# Fitting a nanobody to a DUF1508 domain

How do you grip a surface that mixes charge with grease? The site on our target, a DUF1508 domain-containing protein, sets arginines and an aspartate beside valines, a leucine and exposed backbone. A binder has to replace the water around the polar groups with suitable partners while fitting closely against the nonpolar ones.

Here is the target: MSGWFELKQYGSGAFRFLLKSRDAQTMLQSDRYPCRDSAEAAIALFRTHCASANHYEKKIAPGGKSYFNLKAGKEVILVSHLYDSEPTRESAIEAIMQAGTSERVELLSV

And here is the starting nanobody: QVQLVESGGGLVQPGRSLRLSCAASGYPLSYNSTAWYRQAPGKQRELVASIFKGGETEYADSVKGRFTISRDNGKNTVYLQMNSLKPEDTAVYYCNVGVGDYWGQGTQVTVSS

This is the structural model for those sequences.
């Protein structure tokens, strides 16, 4: 199983990371981080926690759509976007658990 | 369903102040970054200010020292305090949530004599 991370810089210097599948589909887009170092630290933290199902806190938003929090202990280290259904969220979590341990990171400029 | 509602826009004279609000429902802002963008007629949308998960803020050079972004966790709302307004600040102002890339409908700010 191989996927990779992409670091993307936006506008005023803020960064995001994306987790890409082998087929180059975006599996996850992170929040914005203020600098490259904070985005890289976020990748490292994500990588070390993403492979264990019990690190995923499954949530339902007030409108009924599904999302998850990835946790390190009590700390929420990543919040997902909203999924249309619980099965869709579960499929995404399973794929993320497998691809998110990748050590490959590619820098993309905007 | 995620809804972002911007408010507080209006017509003001140069040098005056406005405070914009972005109230979110259907998605918590507490673990998320929020940014204000603006778009003047015929121009591309541009970043004005950001507040990150940890509370750090960043501003476009054109607004530094005049605008302040802040967040009220209890009200799930982000604010933009706009002081010393100039005609160049005239635009529709949009709120954007980083995760999921959700946008509001915008609020018009017009600065003219």
């Amino acid at each position: 199983m191989s996927g990779w991370f992409e670091l993307k810089q936006y506008g005023s210097g803020a960064f995001r990371f994306l987790l890409k599948s082998r087929d180059a589909q975006t599996m996850l887009q992170s929040d914005r981080y203020p600098c490259r170092d904070s985005a890289e630290a976020a990748i490292a933290l994500f990588r070390t926690h993403c492979a264990s199902a019990n690190h995923y806190e499954k949530k339902i938003a007030p409108g009924g759509k599904s999302y998850f929090n990835l946790k390190a202990g009590k700390e929420v280290i990543l919040v997902s976007h909203l999924y249309d259904s619980e099965p869709t969220r579960e499929s995404a979590i399973e794929a993320i658990m497998q691809a998110g341990t990748s050590e490959r990171v590619e820098l993309l400029s905007v | 369903q995620v809804q972002l509602v911007e408010s507080g826009g209006g017509l003001v004279q140069p040098g005056r102040s406005l405070r914009l609000s972005c109230a979110a429902s259907g998605y918590p802002l507490s673990y998320n970054s929020t940014a204000w963008y603006r778009q003047a007629p015929g121009k591309q949308r541009e970043l004005v200010a950001s507040i990150f998960k940890g509370g750090e803020t960043e501003y476009a050079d054109s607004v530094k020292g005049r605008f302040t972004i802040s967040r009220d966790n209890g009200k799930n709302t982000v604010y933009l305090q706009m002081n010393s307004l100039k005609p160049e600040d005239t635009a529709v102002y949009y709120c954007n949530v980083g995760v999921g890339d959700y946008w509001g409908q915008g609020t018009q700010v017009t600065v003219s004599s």

Residues are numbered sequentially along each chain, without an antibody numbering scheme. All structures here are models, and every effect on binding is an estimate untested by experiment.

At the outset, the binder's Ser33 and Asn96 hydrogen-bond to the target's Asp31–Arg32 segment. On one side, binder Phe52 lies against target Ala14, Arg32, Tyr33 and Pro34. On the other, binder Tyr27 and Tyr31 cover target Val76, Val79 and Leu82. Each trial applies mutations chosen by a script to the best design so far, which we call the template.

## The charged centre and its flanks

For Gly26 to Arg, Ser33 to Thr and Asn96 to Arg, predicted binding is far lower than the template's. No reliable pose emerges, so we cannot inspect new contacts. Replacing Asn96 puts a positive charge where the target's Arg32 had a neutral partner, which may be repulsive, but the mutations cannot be separated.

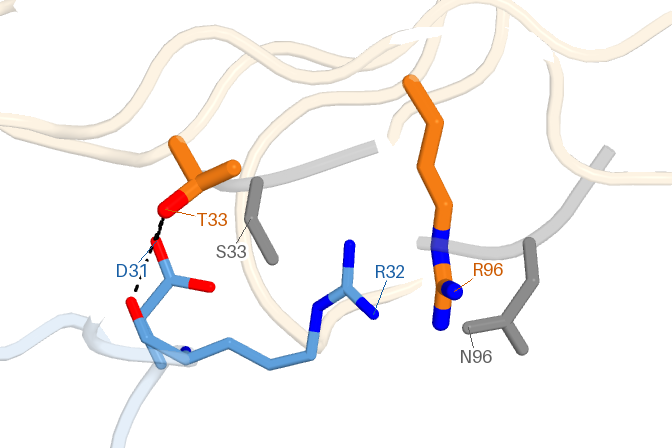
Ser33 to Thr and Asn96 to Arg near target Asp31 and Arg32, with old side chains gray, new ones orange and target residues blue. Only one of the repeated predictions is pictured each time, with dashes for its possible hydrogen bonds; the discussion ignores those that don't recur across predictions.

Trial 2 evaluates Lys53 to Arg with Val99 to Pro, and the result is a tighter predicted binder. Arg53 keeps the lysine's hydrogen bond to the backbone of target Val76 and also engages Ile77, as its broad guanidinium group allows. Pro99 extends the valine's packing on target Asp31 and Ser80 to Ser30 and His81, while its backbone bonds to Arg16 and Gln29. Either mutation could be responsible, and both enter the template.

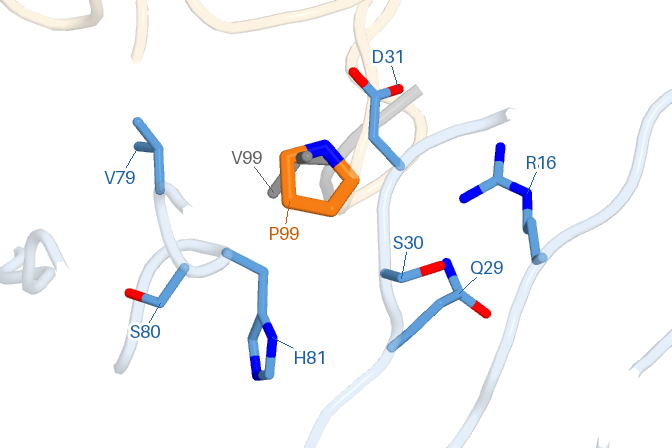
Val99 to Pro among target Arg16, Gln29, Ser30, Asp31, Val79, Ser80 and His81.

If the binder acquires Glu56 to Ile, the complex is expected to be about as stable as before. Both side chains only graze the target's Pro34, so the extra nonpolar surface seems to have little to bury itself against. We keep the glutamate.

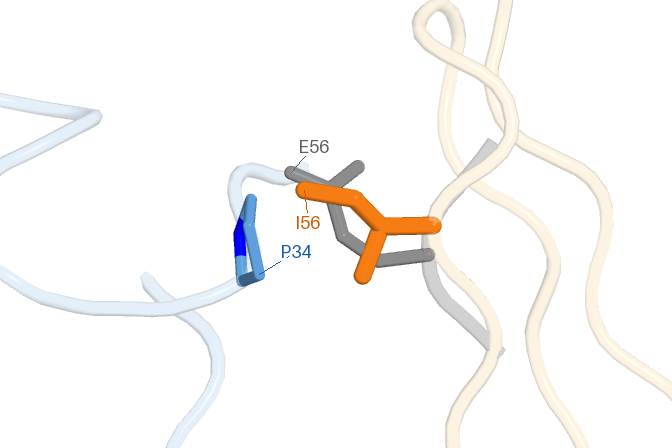
Glu56 to Ile beside target Pro34.

With Gly100 to Leu, predicted binding is higher. The glycine only brushes target Gln29 and His81, whereas the leucine packs against Tyr67, Val79 and Leu82, a plausible gain in buried nonpolar surface. The pose also shifts: binder Asn32 picks up target Asp31, while binder Tyr27 loses its contacts with target Tyr67 and Ser80. Leu100 joins the template.

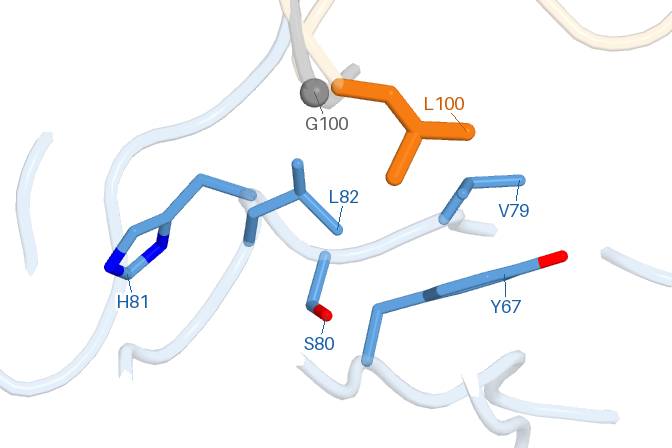
Gly100 to Leu near target Tyr67, Val79, Ser80, His81 and Leu82, with the old binder laid onto the new pose.

## The binder's loops from Val79 across to Pro34

Trial 5 tests Tyr27 to Gly with Ser50 to Pro, giving a much looser predicted binder with no dependable pose. Tyr27 makes only light contact with target Tyr67 and Val79, while Ser50 hydrogen-bonds to target Arg32. Proline removes that hydroxyl, and both substitutions may disturb the binder's own backbone. The template stands.

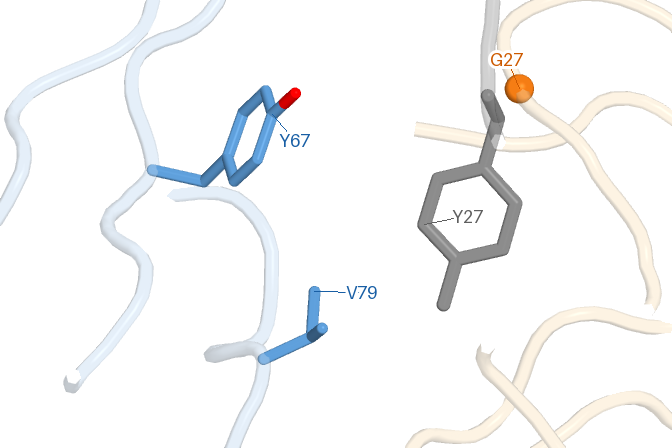
Tyr27 to Gly near target Tyr67 and Val79.

Given Asn32 to Gln, Ser50 to Thr and Phe52 to Leu, the modelled complex becomes much less stable. These look conservative, yet each gives something up. Gln32 loses the hydrogen bond to target Asp31, and Thr50 loses the one to target Arg32. Leu52 retains only Pro34 from the target patch that the phenylalanine covers. Exact reach and shape appear to matter here, although we cannot apportion the loss.

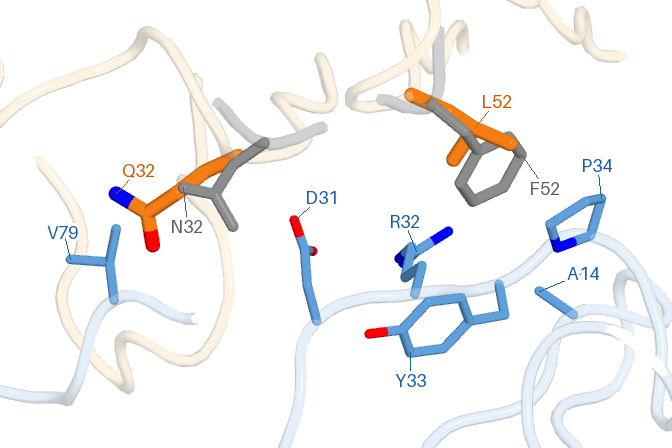
Phe52 to Leu and Asn32 to Gln, with target Ala14, Asp31, Arg32, Tyr33, Pro34 and Val79.

For Gly98 to Asp with Tyr102 to His, predicted binding holds steady. Where glycine makes little contact, Asp98 forms salt bridges with target Arg16 and Arg32, but it also sits near the negative charge of target Asp31. His102, meanwhile, gives up the tyrosine's packing on target Leu82. Gains and costs may cancel, and neither mutation is kept.

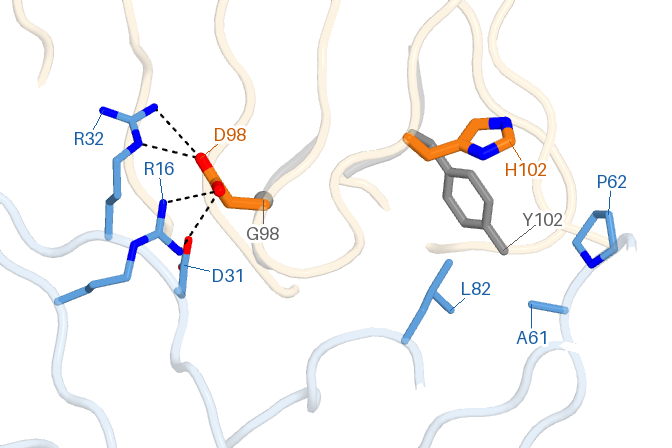
Gly98 to Asp and Tyr102 to His, with target Arg16, Asp31, Arg32, Ala61, Pro62 and Leu82.

Trial 8 pairs Ser33 to Thr with Pro99 to Asp, and the binder is predicted to hold far more loosely than the template. Thr33 preserves the hydrogen bonding to target Asp31 and adds a bond to the backbone of target Arg32. Asp99, however, only skims target Ser80 and His81, where proline packs against these plus Asp31 and Val79. That makes position 99 the likelier culprit, though it is not isolated.

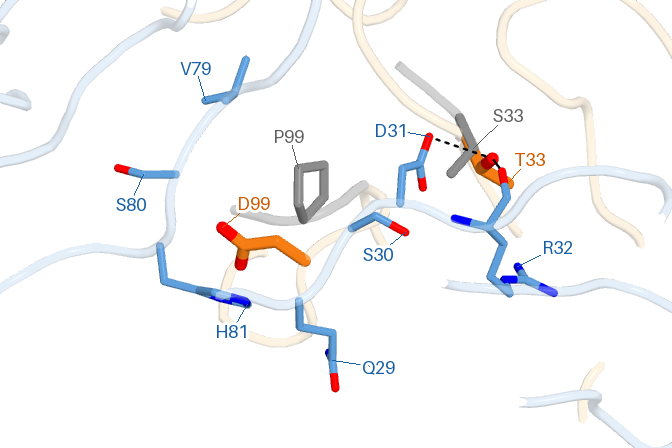
Pro99 to Asp and Ser33 to Thr, with target Gln29 through Arg32 and Val79 through His81.

Should the binder take Glu56 to Asp, the complex is expected to stay about as stable. The shorter side chain draws back from target Pro34, and the pose shifts, trading some contacts for others. As with isoleucine, position 56 seems to matter little, and the template is unchanged.

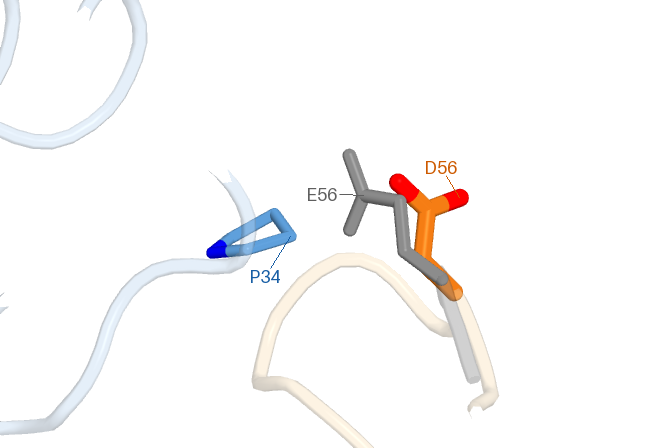
Glu56 to Asp next to target Pro34.

## Around the target's Asp31, Arg32 and Val76

For Tyr31 to Asp, Arg53 to Phe and Pro99 to Phe, predicted binding falls sharply, and no credible pose remains. In the template, Tyr31 covers target Val76 and Val79, Arg53 engages target Glu75 and the Val76 backbone, and Pro99 nestles beside target Asp31. An acid should suit the valines poorly, and phenylalanine cannot replace arginine's polar bonds, but the individual costs are unknown.

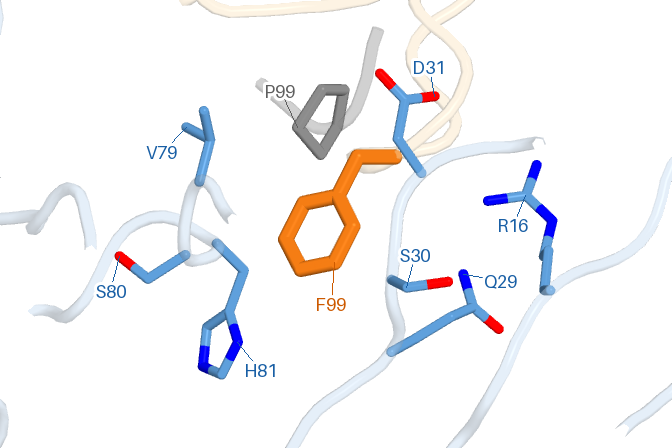
Pro99 to Phe with target Arg16, Gln29, Ser30, Asp31, Val79, Ser80 and His81.

Next come Ser33 to Val, Ala35 to Arg and Phe52 to Ser, which yield a far weaker predicted binder without a trustworthy pose. Valine lacks the hydroxyl that bonds to target Asp31, arginine brings bulk and like charge near target Arg32, and serine removes the ring lying on the target's Pro34 patch. Any of these could contribute.

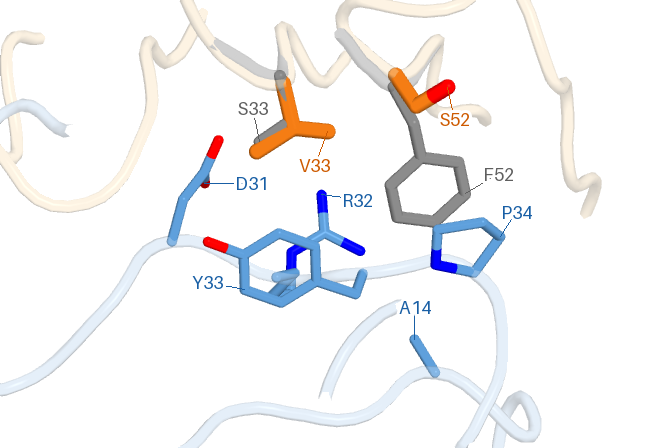
Phe52 to Ser and Ser33 to Val near target Ala14 and Asp31 through Pro34, with the variant laid onto the earlier design's pose.

With Pro99 to Phe alone, the modelled complex is much less stable. Phenylalanine touches the same target residues as proline and adds Ser30, although binder Leu100 loses target Tyr67 and binder Asn32 loses target Val79. The contacts hardly explain so large a drop. Perhaps the ring is too bulky, or the loop depends on a compact, conformationally restricted residue. Proline stays.

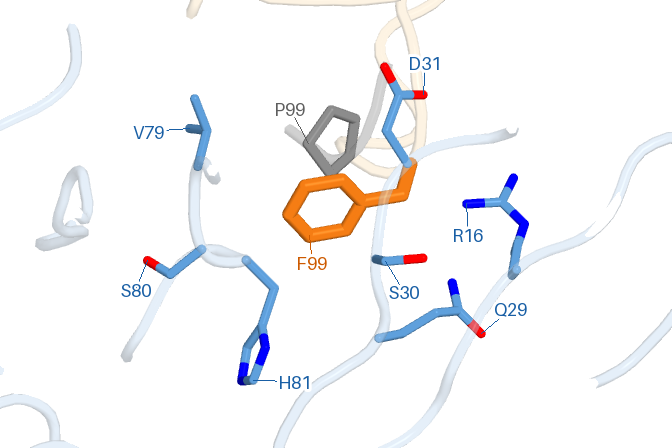
Pro99 to Phe against target Arg16, Gln29 through Asp31 and Val79 through His81.

For Arg53 to His, also alone, predicted binding is far lower. The salt bridge to target Glu75 and the hydrogen bond to the Val76 backbone disappear, leaving histidine just brushing Val76 in a shifted pose. This position appears to need a long, positively charged donor, which lysine and arginine both provide.

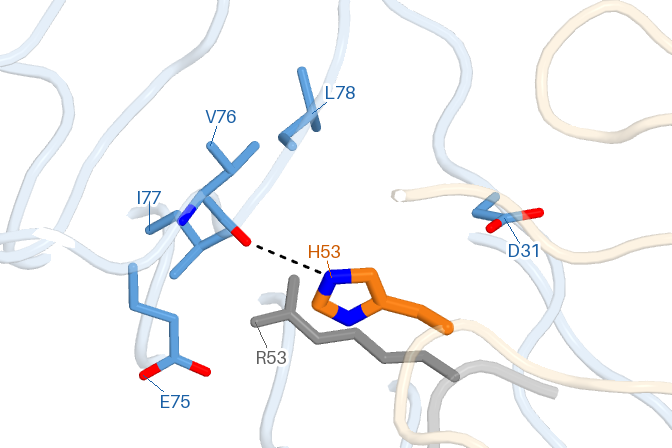
Arg53 to His near target Asp31, Glu75, Val76, Ile77 and Leu78.

Trial 14 combines Phe52 to Asp, Glu56 to Met and Glu58 to Tyr, and the predicted grip is far looser, with no reliable pose. Asp52 replaces a broad nonpolar face with a small charged group, while Tyr58 cannot reproduce the glutamate's salt bridge to target Arg32. Since position 56 tolerates other changes, suspicion falls mainly on its companions.

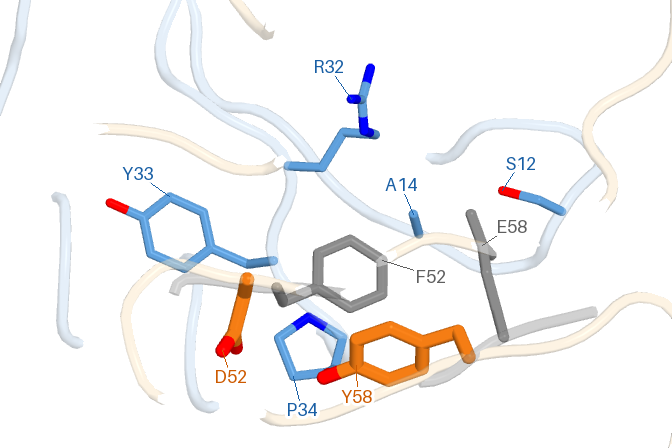
Phe52 to Asp and Glu58 to Tyr, with target Ser12, Ala14, Arg32, Tyr33 and Pro34.

If the binder carries Arg53 to Tyr and Pro99 to Gly, the complex is expected to be much less stable, and again no pose is convincing. Tyrosine cannot form the salt bridge to target Glu75, and glycine offers neither proline's packing surface nor its rigidity. This fits the single mutations at both positions, and we retain the template.

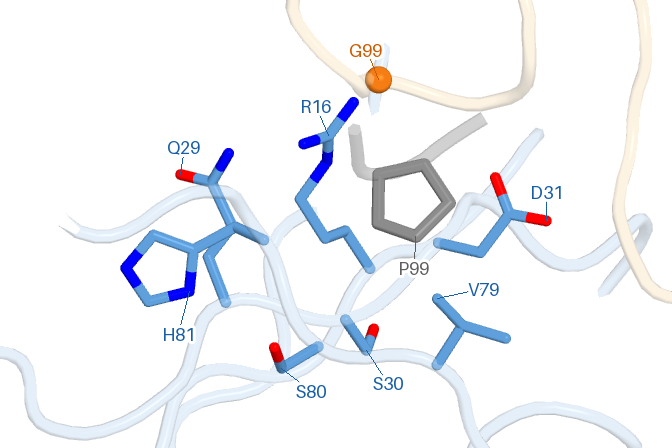
Pro99 to Gly near target Arg16, Gln29 through Asp31 and Val79 through His81, with the variant laid onto the earlier design's pose.

## The edges of the site

For Glu58 to Gln, Leu100 to Ser and Tyr102 to Ile, predicted binding is higher. Gln58 exchanges bonds to target Ser12 and Arg32 for packing on Pro34 and a hydrogen bond to its backbone. Ser100 gives up target Tyr67 and Val79 but stays against Leu82 and bonds to its backbone, while Ile102 largely withdraws from Leu82. The pose shifts, and binder Ser33 regains a bond to target Arg32. Backbone recognition may offset the lost packing, though no single mutation can claim the gain. All three enter the template.

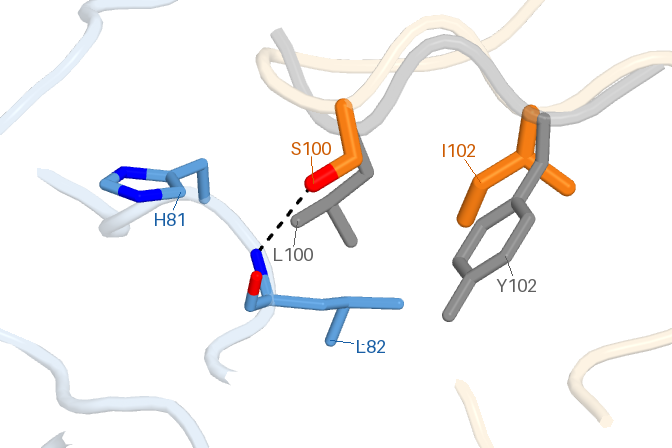
Leu100 to Ser and Tyr102 to Ile beside target His81 and Leu82, with the old binder laid onto the new pose.

Trial 17 evaluates Tyr31 to Trp with Asn32 to Asp, giving a far looser predicted binder. The tryptophan leaves target Val76 and Val79 for Ala61, Pro62 and Tyr67, and the new aspartate sits near the like charge of target Asp31. Binder Arg53 also loses its bond to the backbone of target Val76. Displaced packing and repulsion are both plausible causes.

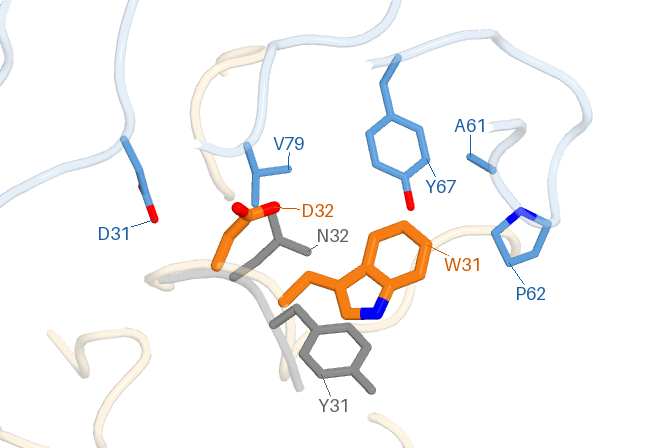
Tyr31 to Trp and Asn32 to Asp near target Asp31, Ala61, Pro62, Tyr67 and Val79, with the old binder laid onto the new pose.

Given Val97 to Leu and Ser100 to Ala, the modelled complex is less stable. Position 97 only grazes target Arg32 either way. Ala100 still packs on target Leu82 but cannot make the hydroxyl's hydrogen bond, and binder Gly98 and Asp101 lose their links to target Arg16. Those polar losses may outweigh the new contacts made by binder Tyr27, so the template stands.

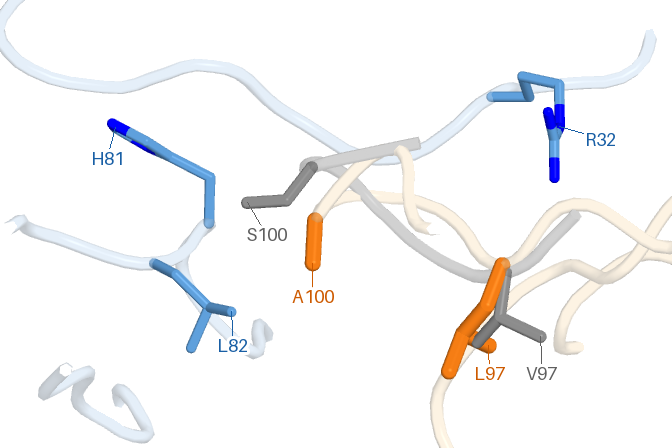
Ser100 to Ala and Val97 to Leu, with target Arg32, His81 and Leu82.

For Phe52 to Tyr with Ile102 to Tyr, predicted binding is lower. Tyr52 keeps the ring's contacts and adds target Ala14, and Tyr102 packs on target Leu82. Elsewhere, binder Val2 loses target Pro62 and binder Pro99 loses target Ser80. The contacts do not clearly explain the decline, and neither mutation is kept.

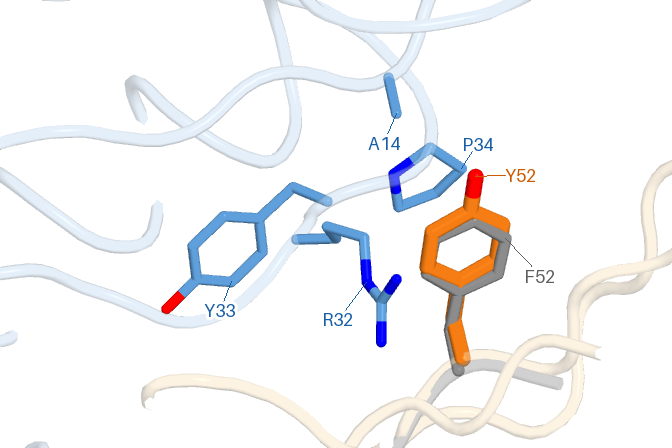
Phe52 to Tyr against target Ala14, Arg32, Tyr33 and Pro34.

## What this target wants

The best design comes from trial 16 and differs from the start by Lys53 to Arg, Glu58 to Gln, Val99 to Pro, Gly100 to Ser and Tyr102 to Ile. It is predicted to bind far better than the starting nanobody, with a confidently modelled interface.

Its sequence is: QVQLVESGGGLVQPGRSLRLSCAASGYPLSYNSTAWYRQAPGKQRELVASIFRGGETQYADSVKGRFTISRDNGKNTVYLQMNSLKPEDTAVYYCNVGPSDIWGQGTQVTVSS

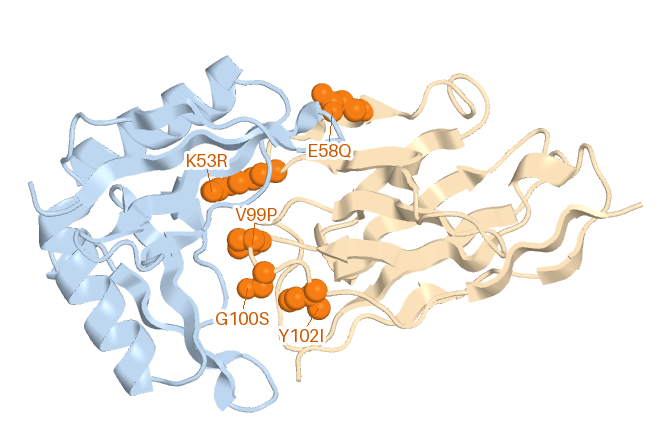
The whole final complex, with the target pale blue, the binder pale orange and the side chains that differ from the start as orange spheres.

The clearest preferences in the predictions are at binder positions 53 and 99. They favor a long, positive donor at 53, reaching the backbone of target Val76 and Ile77, and a compact proline at 99, fitted between the target's Ser30–Asp31 and Ser80–His81 segments. Histidine at 53 and phenylalanine at 99 are each very costly alone.

With evidence mostly from combined mutations, the predictions also favor small, neutral polar partners for target Asp31 and Arg32, supplied by binder Ser33 and Asn96, while binder Asp101 pairs with target Arg16. On the flanks, they favor binder Phe52 over target Pro34 and binder Tyr31 over target Val76 and Val79. At the edges, Gln58 and Ser100 find exposed target backbone, although leucine also serves at 100 through packing. Position 56 appears permissive.

The predictions argue against crowding like charges around the target's Asp31 and Arg32, stripping the aromatic rings from the flanks, or assuming that a larger side chain helps simply because it touches more.